Acids and a nonpolar seam: a minibinder on a head-tail adaptor protein

Near the end of this target's chain sits an arginine that two acidic residues of the starting binder reach at once. Its long side chain offers both a positive charge and a greasy stem, and it sets the tone of the site. The target is a head-tail adaptor protein from Vibrionaceae, one of a family that helps join the head of a tailed phage to its tail. The binder is a minibinder of 64 residues. Everything said here about structure or binding comes from computation; nothing has been measured.

Target sequence: MARRIITAKRAVNIMQNCTVNLYIDGGVEKDGRWQSERTLIGENVGATKQRAKASQIARFERGGERKEGWSRLFLDSEPSQAPDWVETGGEMYKVYDVDFRPSRVYFAIIMAREL
Starting binder sequence: SEDEEIKAMIKTQRNMNESELKKYVKKMRKDKGLDDDEIENVAFIVSMVNGVEPDEILSEVMKD

The two are predicted to dock like this:
Amino acid sequence: MARRIITAKRAVNIMQNCTVNLYIDGGVEKDGRWQSERTLIGENVGATKQRAKASQIARFERGGERKEGWSRLFLDSEPSQAPDWVETGGEMYKVYDVDFRPSRVYFAIIMAREL
Amino acid sequence: SEDEEIKAMIKTQRNMNESELKKYVKKMRKDKGLDDDEIENVAFIVSMVNGVEPDEILSEVMKD
């Protein structure tokens, strides 16, 4: 009897519902002054975006300032490094946590919309 | 096809709570004779589909 095992890669591809751009924080010296900027490290990366559960975000909502659009994001592929920002749907999200397990094609991000 | 099987699995899981998902993964392990690597793969897929932490699924499924 042939054993049929669902592959993680195909499951990730089937679940994909968006593409994202990934950025890291950085800066450049311009005219003798340090300027903050974001560096693109991934463009049009396939991803699955879903609403984050309250249990997943509780530790990040300390301090009285609420964030909107809390999301759990799964990347289809391993990024070159952990992103600081995710852009999708015309909106920018700040990354609060990553859990990357390449052997399982599991690249999870917790993020919230930056207003 | 494998794609149709994945879609059916996703649809089946969407009505399950966490306890039911754990039982589902345990049953699949037994019914298909899955080894530890194969069941970990399934647990991560279940996590992605249902928004459950993979370690929550694995800790229960790996008990004997």

The arginine is R104 of the target, and the binder's D37 and E40 both form salt bridges with it. More positive charge lies around it: the target's R101 pairs with the binder's D55, and the target's R10 with the binder's E2 and D3. Between these charges runs a nonpolar strip, including the target's I6, A8, A11, V12 and I14, met by the binder's helices 1 and 3. In each design below, the edits are made to the best design so far, called the parent.

1. The edit is N41E, in the middle of the binder's helix 3. It is predicted to improve binding, and the design becomes the new parent. In the starting design, the side chain of N41 hydrogen-bonds to the backbone of the target's I6. E41 instead hydrogen-bonds to the backbone of the target's A8 and lies against the target's T7 and R104. Some contacts elsewhere are lost, among them the salt bridge between the binder's E5 and the target's R4. A likely reason for the net gain is that a negative charge suits the neighborhood of R104 better than a neutral amide does.

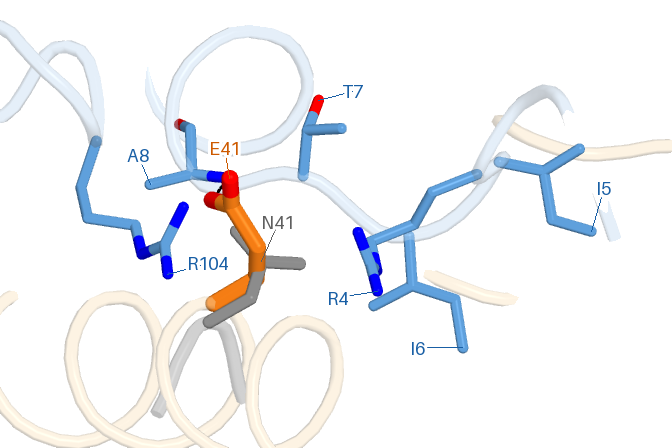
Binder edit N41E near target residues R4, I5, I6, T7, A8 and R104, with the old side chain in gray, the new one in orange and the target's residues in blue. Each close-up shows one of several predicted models, with close polar atoms joined by dashes; some don't hold up in repeat predictions, and the text doesn't count them.

2. Two edits come together: I45E on helix 3 and D55E on helix 4. The predicted effect is negative, so the parent stays as it was. I45 rests against the target's T7, A8 and A11, whereas E45 only grazes T7 and A8 and loses A11. At position 55 the longer acid keeps the salt bridge with the target's R101. The pair is not separated, but the contact that weakens is at position 45, where a charged side chain probably sits poorly against a largely nonpolar surface.

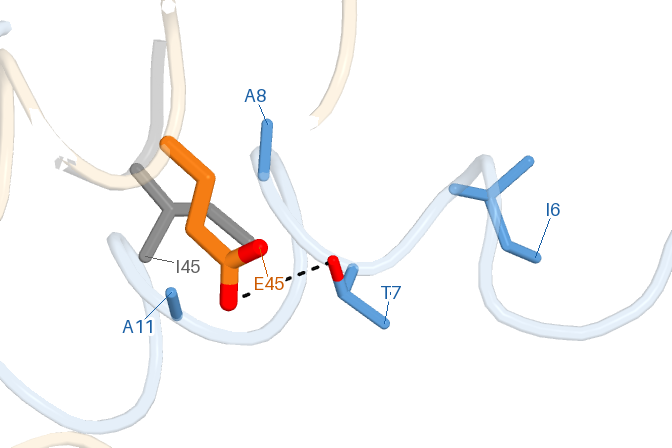
Binder edit I45E near target residues I6, T7, A8 and A11.

3. Four edits are made at once: I6T and M9I on helix 1, F44L on helix 3, and D64Q at the binder's C-terminal end. Together they are computed to be favorable, and all four are kept in the new parent. T6 still lies against the target's R10, A11 and I14 but gives up the target's I6, which I9 continues to cover as M9 did. L44 keeps the contacts of F44 with the target's R101, R104 and Y106 and adds A8. Residue 64 has no steady contact before or after. Nearby, the binder's I10 now meets the target's A11 and I14, and E40 adds a salt bridge with R101. One possible reading is that the smaller side chains let the helices settle closer, though no single edit can be credited.

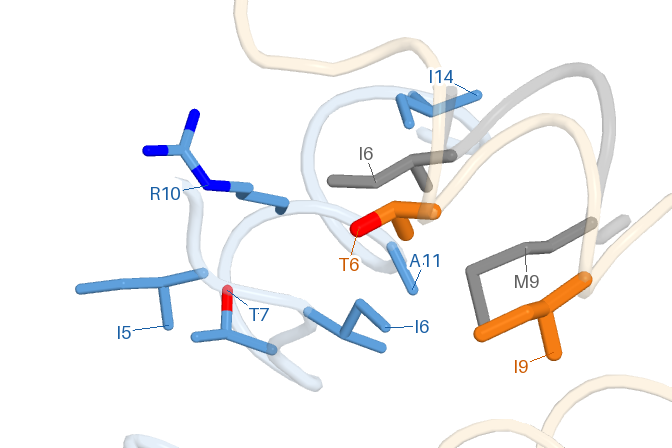
Binder edits I6T and M9I near target residues I5, I6, T7, R10, A11 and I14.

4. The edits are K7R on helix 1 and S59K on helix 4. No clear change in binding is predicted, and neither edit is kept. Lysine and arginine at position 7 both lie against the target's I14, and residue 59 has no steady contact in either form. Around them, the binder's V52 gains a backbone hydrogen bond to the target's R72, while E40 loses its salt bridge with R101. The flat result is plausible because K7R preserves both the positive charge and the contact.

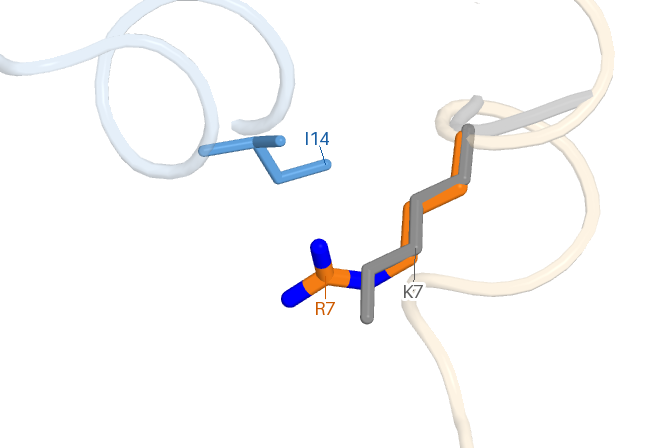
Binder edit K7R near target residue I14.

5. This design combines E2N, in the loop before helix 1, with E40P on helix 3. It is expected to be a much weaker binder, and the parent is unchanged. E2 forms a salt bridge with the target's R10; N2 makes only slight contact with R10 and I5. E40 bridges both R101 and R104 of the target, while P40 merely lies against R104. The binder's D37 also loses its packing against R104, one more sign of a disturbed contact there. Removing two negative charges that face arginines probably contributes to the large loss, but the two edits cannot be weighed separately.

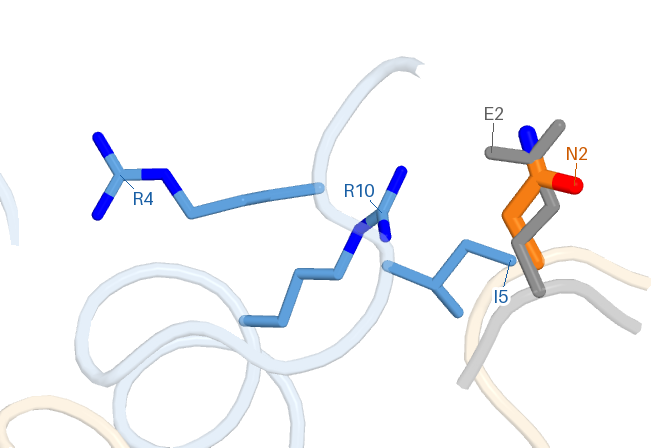
Binder edit E2N near target residues R4, I5 and R10.

6. A single edit, D55I, replaces an acid on helix 4 with a nonpolar residue. Predicted binding stays about the same, and the edit is not adopted. D55 forms a salt bridge with the target's R101, and I55 has no steady contact with the target at all. Elsewhere, the binder's E2 gains a salt bridge with the target's R3, and I45 loses its contact with the target's I6. The bridge from position 55 seems to add little, perhaps because the parent's E40 also pairs with R101.

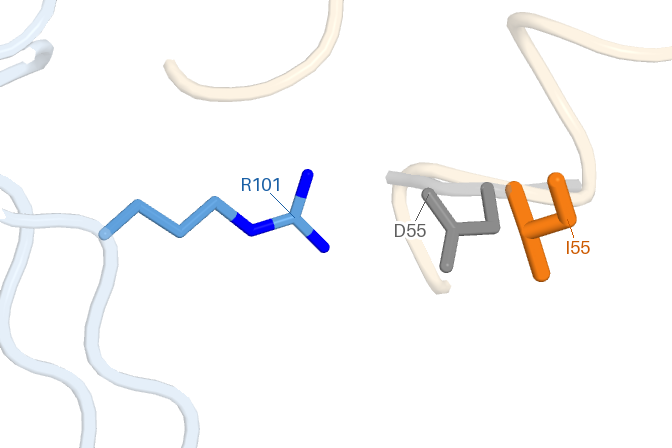
Binder edit D55I near target residue R101.

7. Four edits are combined: T6I on helix 1, and E41V, I45T and N50F on helix 3. The predicted effect is strongly negative, and the parent stands. I6 of the binder recovers contact with the target's I6 while keeping R10, A11 and I14. In the parent, E41 has a salt bridge with the target's R104 as well as its hydrogen bond to the backbone of A8; V41 has neither and touches only I5 and T7. T45 gains side-chain hydrogen bonds to the backbones of the target's I6 and A8 but no longer reaches A11. F50 keeps the backbone hydrogen bond to the target's K53. Loss of the negative charge at position 41 is a reasonable suspect, though the combination leaves the matter open.

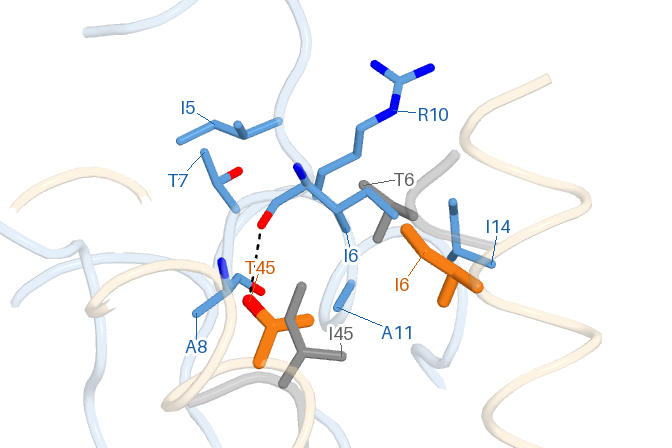
Binder edits T6I and I45T near target residues I5, I6, T7, A8, R10, A11 and I14.

8. The edit is S47L, on the face of helix 3 that meets the target's strands. It is predicted to impair binding badly, and serine is retained. S47 hydrogen-bonds to the target's R72 through its backbone, and its side chain hydrogen-bonds to R72 and Y106. L47 makes only weak contact with R72, Y106 and Q56. The backbone hydrogen bond from the binder's G51 to Q56 disappears as well. As this edit stands alone, the loss belongs to it, and the likely reason is that a bulky nonpolar side chain replaces a small polar one that can hydrogen-bond.

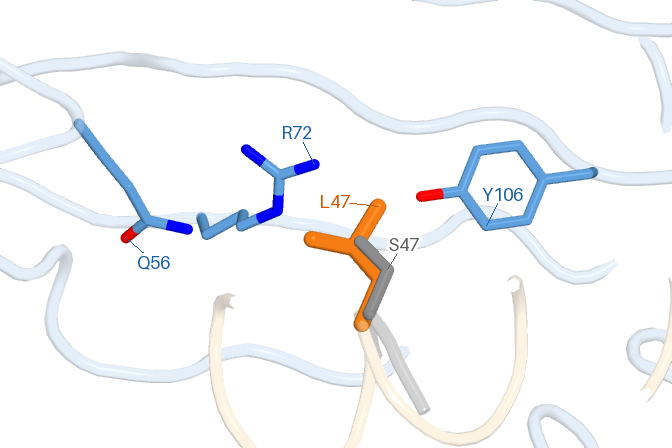
Binder edit S47L near target residues Q56, R72 and Y106.

9. The edit L58I swaps one nonpolar residue for another of the same size on helix 4. No real difference in binding is predicted, and the parent is left alone. Both side chains make only marginal contact with the target's R101, and no other contact changes. So similar a swap at the edge of the interface probably has little to act on.

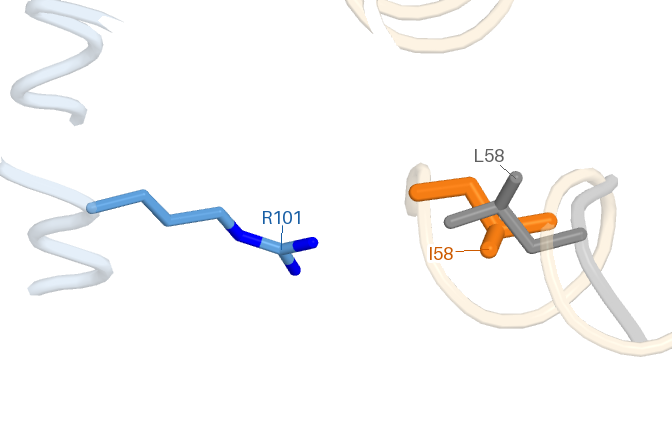
Binder edit L58I near target residue R101.

10. Four edits are made together: D3E on helix 1, E40D and V42R on helix 3, and L58A on helix 4. The design is computed to be highly unfavorable, and none of the edits is kept. In the parent, D3 pairs with the target's R10 and lies against I14, E40 pairs with R101 and R104, and V42 and L58 sit at the margins, near the target's I6 and R101. The edited binder cannot be placed on the target with confidence, so there are no new contacts to compare. D3E and E40D preserve charge, whereas V42R adds a positive charge to a site already rich in arginine; that may matter, but the cause is not isolated.

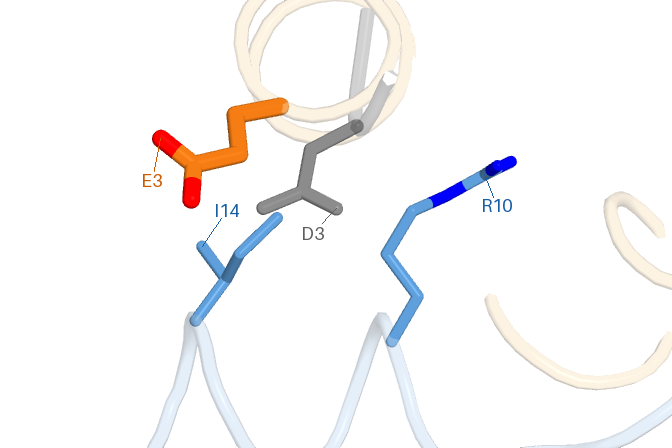
Binder edit D3E near target residues R10 and I14.

11. The edits are L21A on helix 2 and V46A on helix 3, both trimming a nonpolar side chain. They are predicted to improve binding, and both enter the new parent. Neither position has a steady contact with the target, before or after. The binder's P54 regains its place against the target's Y106, while I45 loses the target's I6. These small shifts do not explain the gain, and the pair cannot be divided.

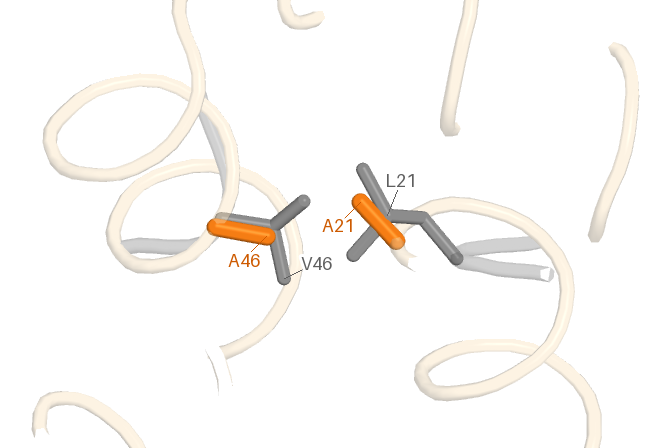
Binder edits L21A and V46A, with no target residue close enough to be drawn.

12. The edit is I45M, at the center of helix 3's nonpolar contact. It is expected to be a far weaker binder, and isoleucine remains. I45 lies against the target's T7 and A11; M45 keeps A11 but exchanges T7 for I6. Further off, the binder's D37 loses its salt bridge with the target's R4, and P54 moves away from Y106. Here the edit is alone, so the loss is its own. Methionine is longer and more flexible than isoleucine, and may fit this spot less well.

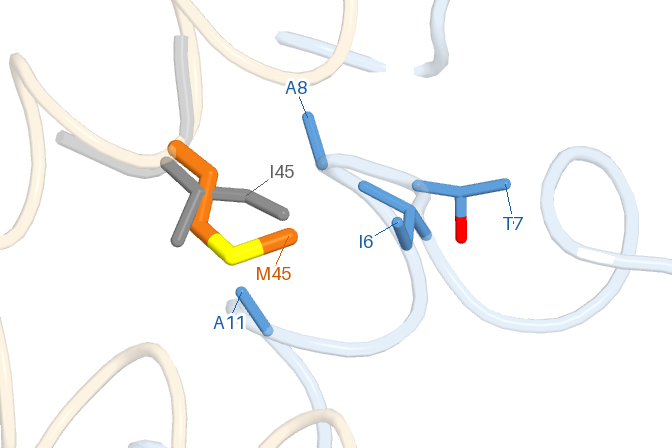
Binder edit I45M near target residues I6, T7, A8 and A11.

13. V42M, I45L and N50Q on helix 3 are joined by P54Y at the start of helix 4. The predicted effect is strongly negative, and the parent does not change. M42 gains fuller contact with the target's I6. L45 meets I6 and A11 but, like methionine there, gives up T7. Q50 loses the backbone hydrogen bond to the target's K53, and Y54 keeps R101 but drops Y106. The binder's T6 also loses its side-chain hydrogen bond to the backbone of the target's I5. The altered shape at position 45 may be part of the cause, but four edits share the result.

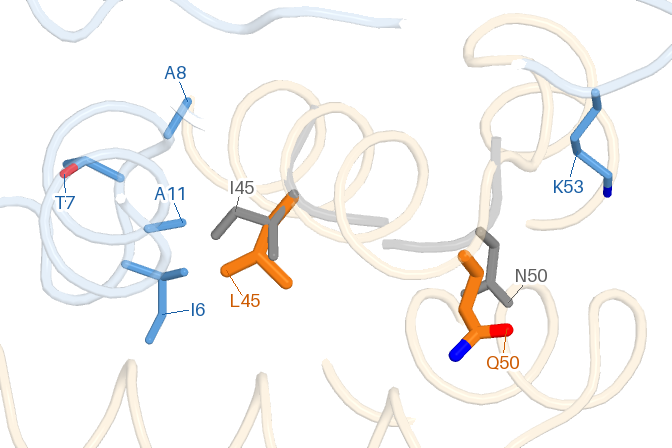
Binder edits I45L and N50Q near target residues I6, T7, A8, A11 and K53.

14. The edits are E2V in the first loop, R14G on helix 1, and L44H and M48R on helix 3. Together they are predicted to impair binding severely, and all are set aside. In the parent, E2 pairs with the target's R10, and R14 has no steady contact. L44 covers the target's A8, R101, R104 and Y106. M48 reaches A8, A11, V12, F74 and Y106, and its backbone hydrogen-bonds to Q50. No trustworthy placement emerges for the edited binder, so its contacts cannot be read. A charged arginine in place of M48, amid mostly nonpolar neighbors, is a plausible contributor.

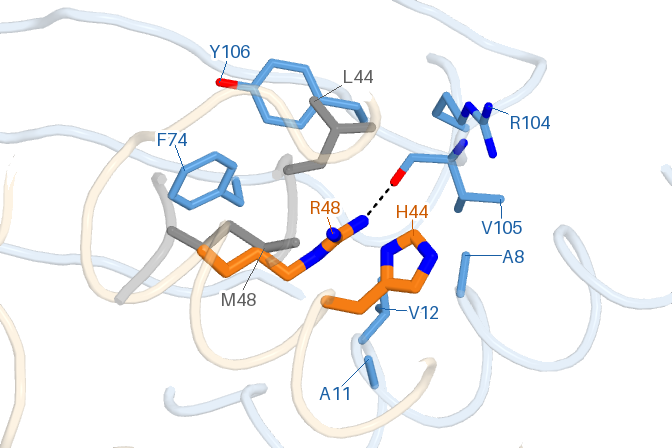
Binder edits M48R and L44H near target residues A8, A11, V12, F74, R104, V105 and Y106.

15. T6S on helix 1, E18S on helix 2, I45L on helix 3 and D55E on helix 4 are tried together. The design is computed to be far less favorable than its parent, which is kept. T6 hydrogen-bonds to the backbone of the target's I5 and lies against R10, A11 and I14; S6 has only a hydrogen bond to R10. L45 touches I6 and loses both T7 and A11. E18 gives up a marginal contact with the target's K53 and S55, while E55 retains the salt bridge with R101. Serine lacks threonine's methyl group, which may explain the thinner contact at position 6, but not how much of the loss it causes.

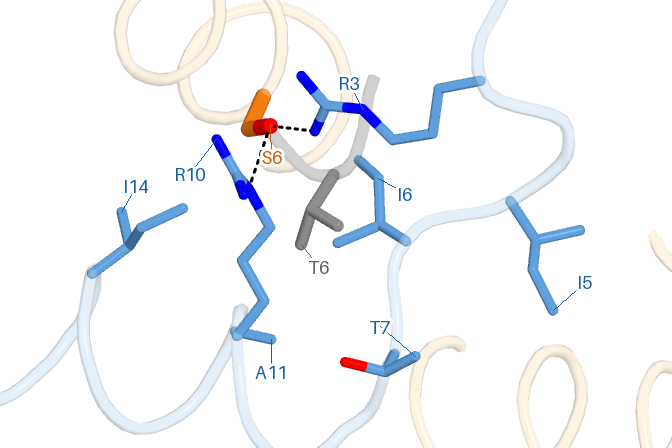
Binder edit T6S near target residues R3, I5, I6, T7, R10, A11 and I14.

16. The edits are E2S in the first loop, E41F and V49A on helix 3, and E53S in the loop before helix 4. The combination is expected to bind much more weakly, and the parent holds. E2 pairs with the target's R10, and E41 pairs with R104, hydrogen-bonds to the backbone of A8 and lies against T7. V49 makes slight contact with M15, and E53 sits near the target's D99, a like charge. The edited binder has no reliable modelled position on the target. E41F replaces an acid facing R104 with a bulky aromatic, a likely but unproven source of trouble.

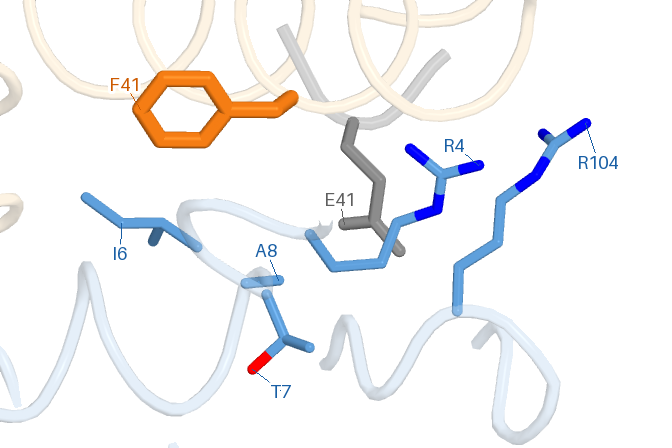
Binder edit E41F near target residues R4, I6, T7, A8 and R104.

17. The edit is N50G, at the end of helix 3. It is predicted to impair binding, and asparagine stays. The backbone hydrogen bond to the target's K53 is present with either residue, and no other contact changes, so the contacts do not account for the loss. Glycine is the most flexible residue, and may loosen the end of the helix.

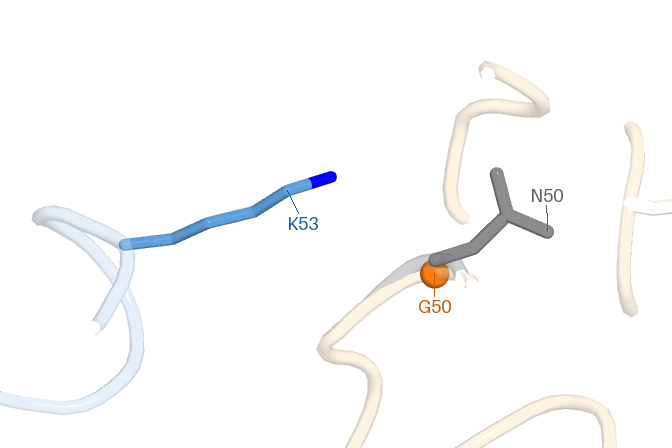
Binder edit N50G near target residue K53.

18. The edit D55S puts a small polar residue on helix 4 in place of an acid. Binding is predicted to be essentially unchanged, and the parent is kept. The salt bridge between D55 and the target's R101 goes, S55 makes no steady contact, and the binder's P54 loses Y106. As with isoleucine at this position, losing the bridge costs little in the prediction, possibly because E40 offers R101 another negative partner.

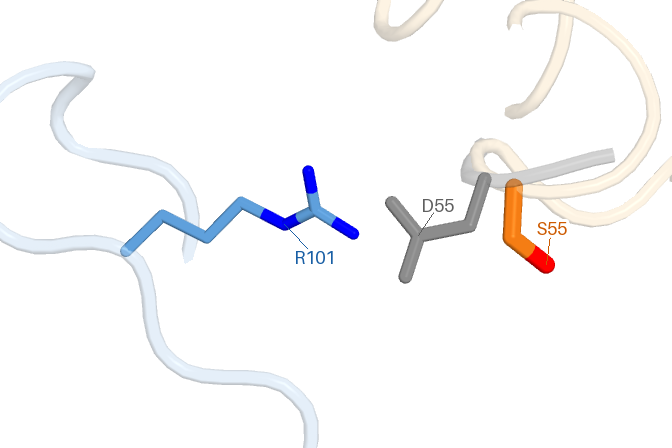
Binder edit D55S near target residue R101.

19. The edit is E41A, which cuts the side chain at the middle of helix 3 down to a methyl group. It is predicted to impair binding greatly, and glutamate stays. E41 joins a salt bridge with the target's R104, a hydrogen bond to the backbone of A8 and contact with T7; A41 only touches the target's I6. The binder's E40 also loses its salt bridge with R101, and T6 its hydrogen bond to the backbone of I5. With no other edit present, the loss can be assigned to this one, most likely because alanine has neither the charge nor the polar group.

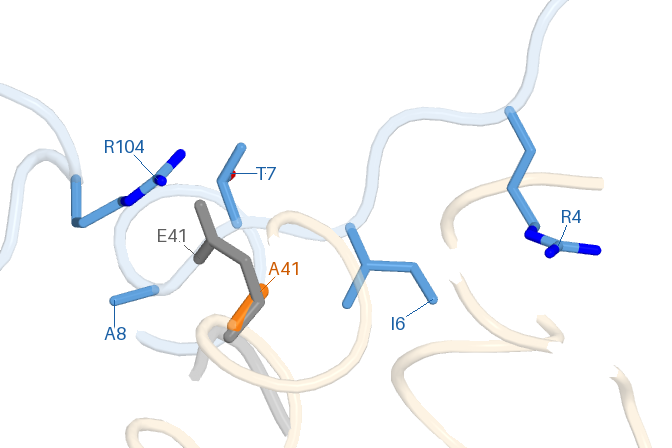
Binder edit E41A near target residues R4, I6, T7, A8 and R104.

The best design is therefore the parent formed in paragraph 11. It carries N41E, I6T, M9I, F44L, D64Q, L21A and V46A, and is predicted to be a far stronger binder than the starting design.

Final binder sequence: SEDEETKAIIKTQRNMNESEAKKYVKKMRKDKGLDDDEIEEVALIASMVNGVEPDEILSEVMKQ

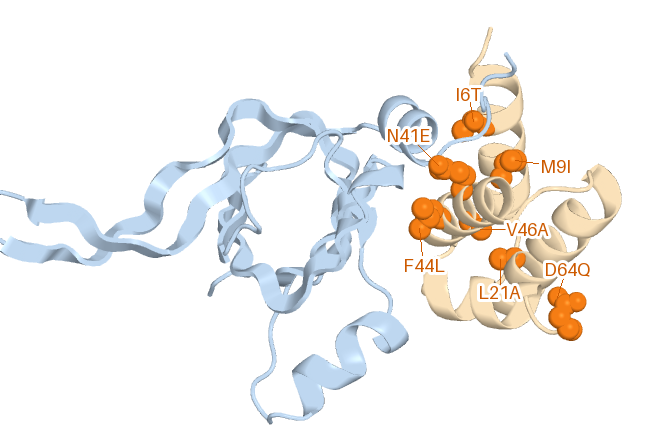
The whole final complex, with the target in pale blue, the binder in pale orange and the side chains that differ from the start as orange spheres.

What this target wants from a binder, as far as the predictions show, is acid toward its arginines and a well-shaped nonpolar seam between them. The clearest acidic position is 41. Glutamate there is favored over asparagine and strongly over alanine, each tested alone, and it serves both R104 and the backbone of A8. Acids at 2 and 40 face R10 and the R101–R104 pair; replacing them goes badly each time, but always alongside other edits. Not every salt bridge counts equally, since the one from position 55 can be lost with little predicted cost.

The seam is most demanding at position 45, where the predictions favor isoleucine. Methionine alone is much worse, and glutamate, threonine and leucine all appear in designs that lose. At 44 and 48, leucine and methionine cover nonpolar surface and the flank of Y106, and polar or charged replacements look unwise, though they were tried only in combination. Threonine at 6 belongs to a favorable group, and the designs that replace it fare badly, again with other edits present.

Position 47 calls for a small side chain that can hydrogen-bond, as serine does with R72; leucine is strongly disfavored. Asparagine is preferred to glycine at 50, for reasons the contacts do not show. Away from the interface, alanine at 21 and 46 is favored as a pair, a reminder that residues that never touch the target can still matter. What the predictions advise against is stripping the acid at 41, reshaping the side chain at 45, or putting bulk at 47.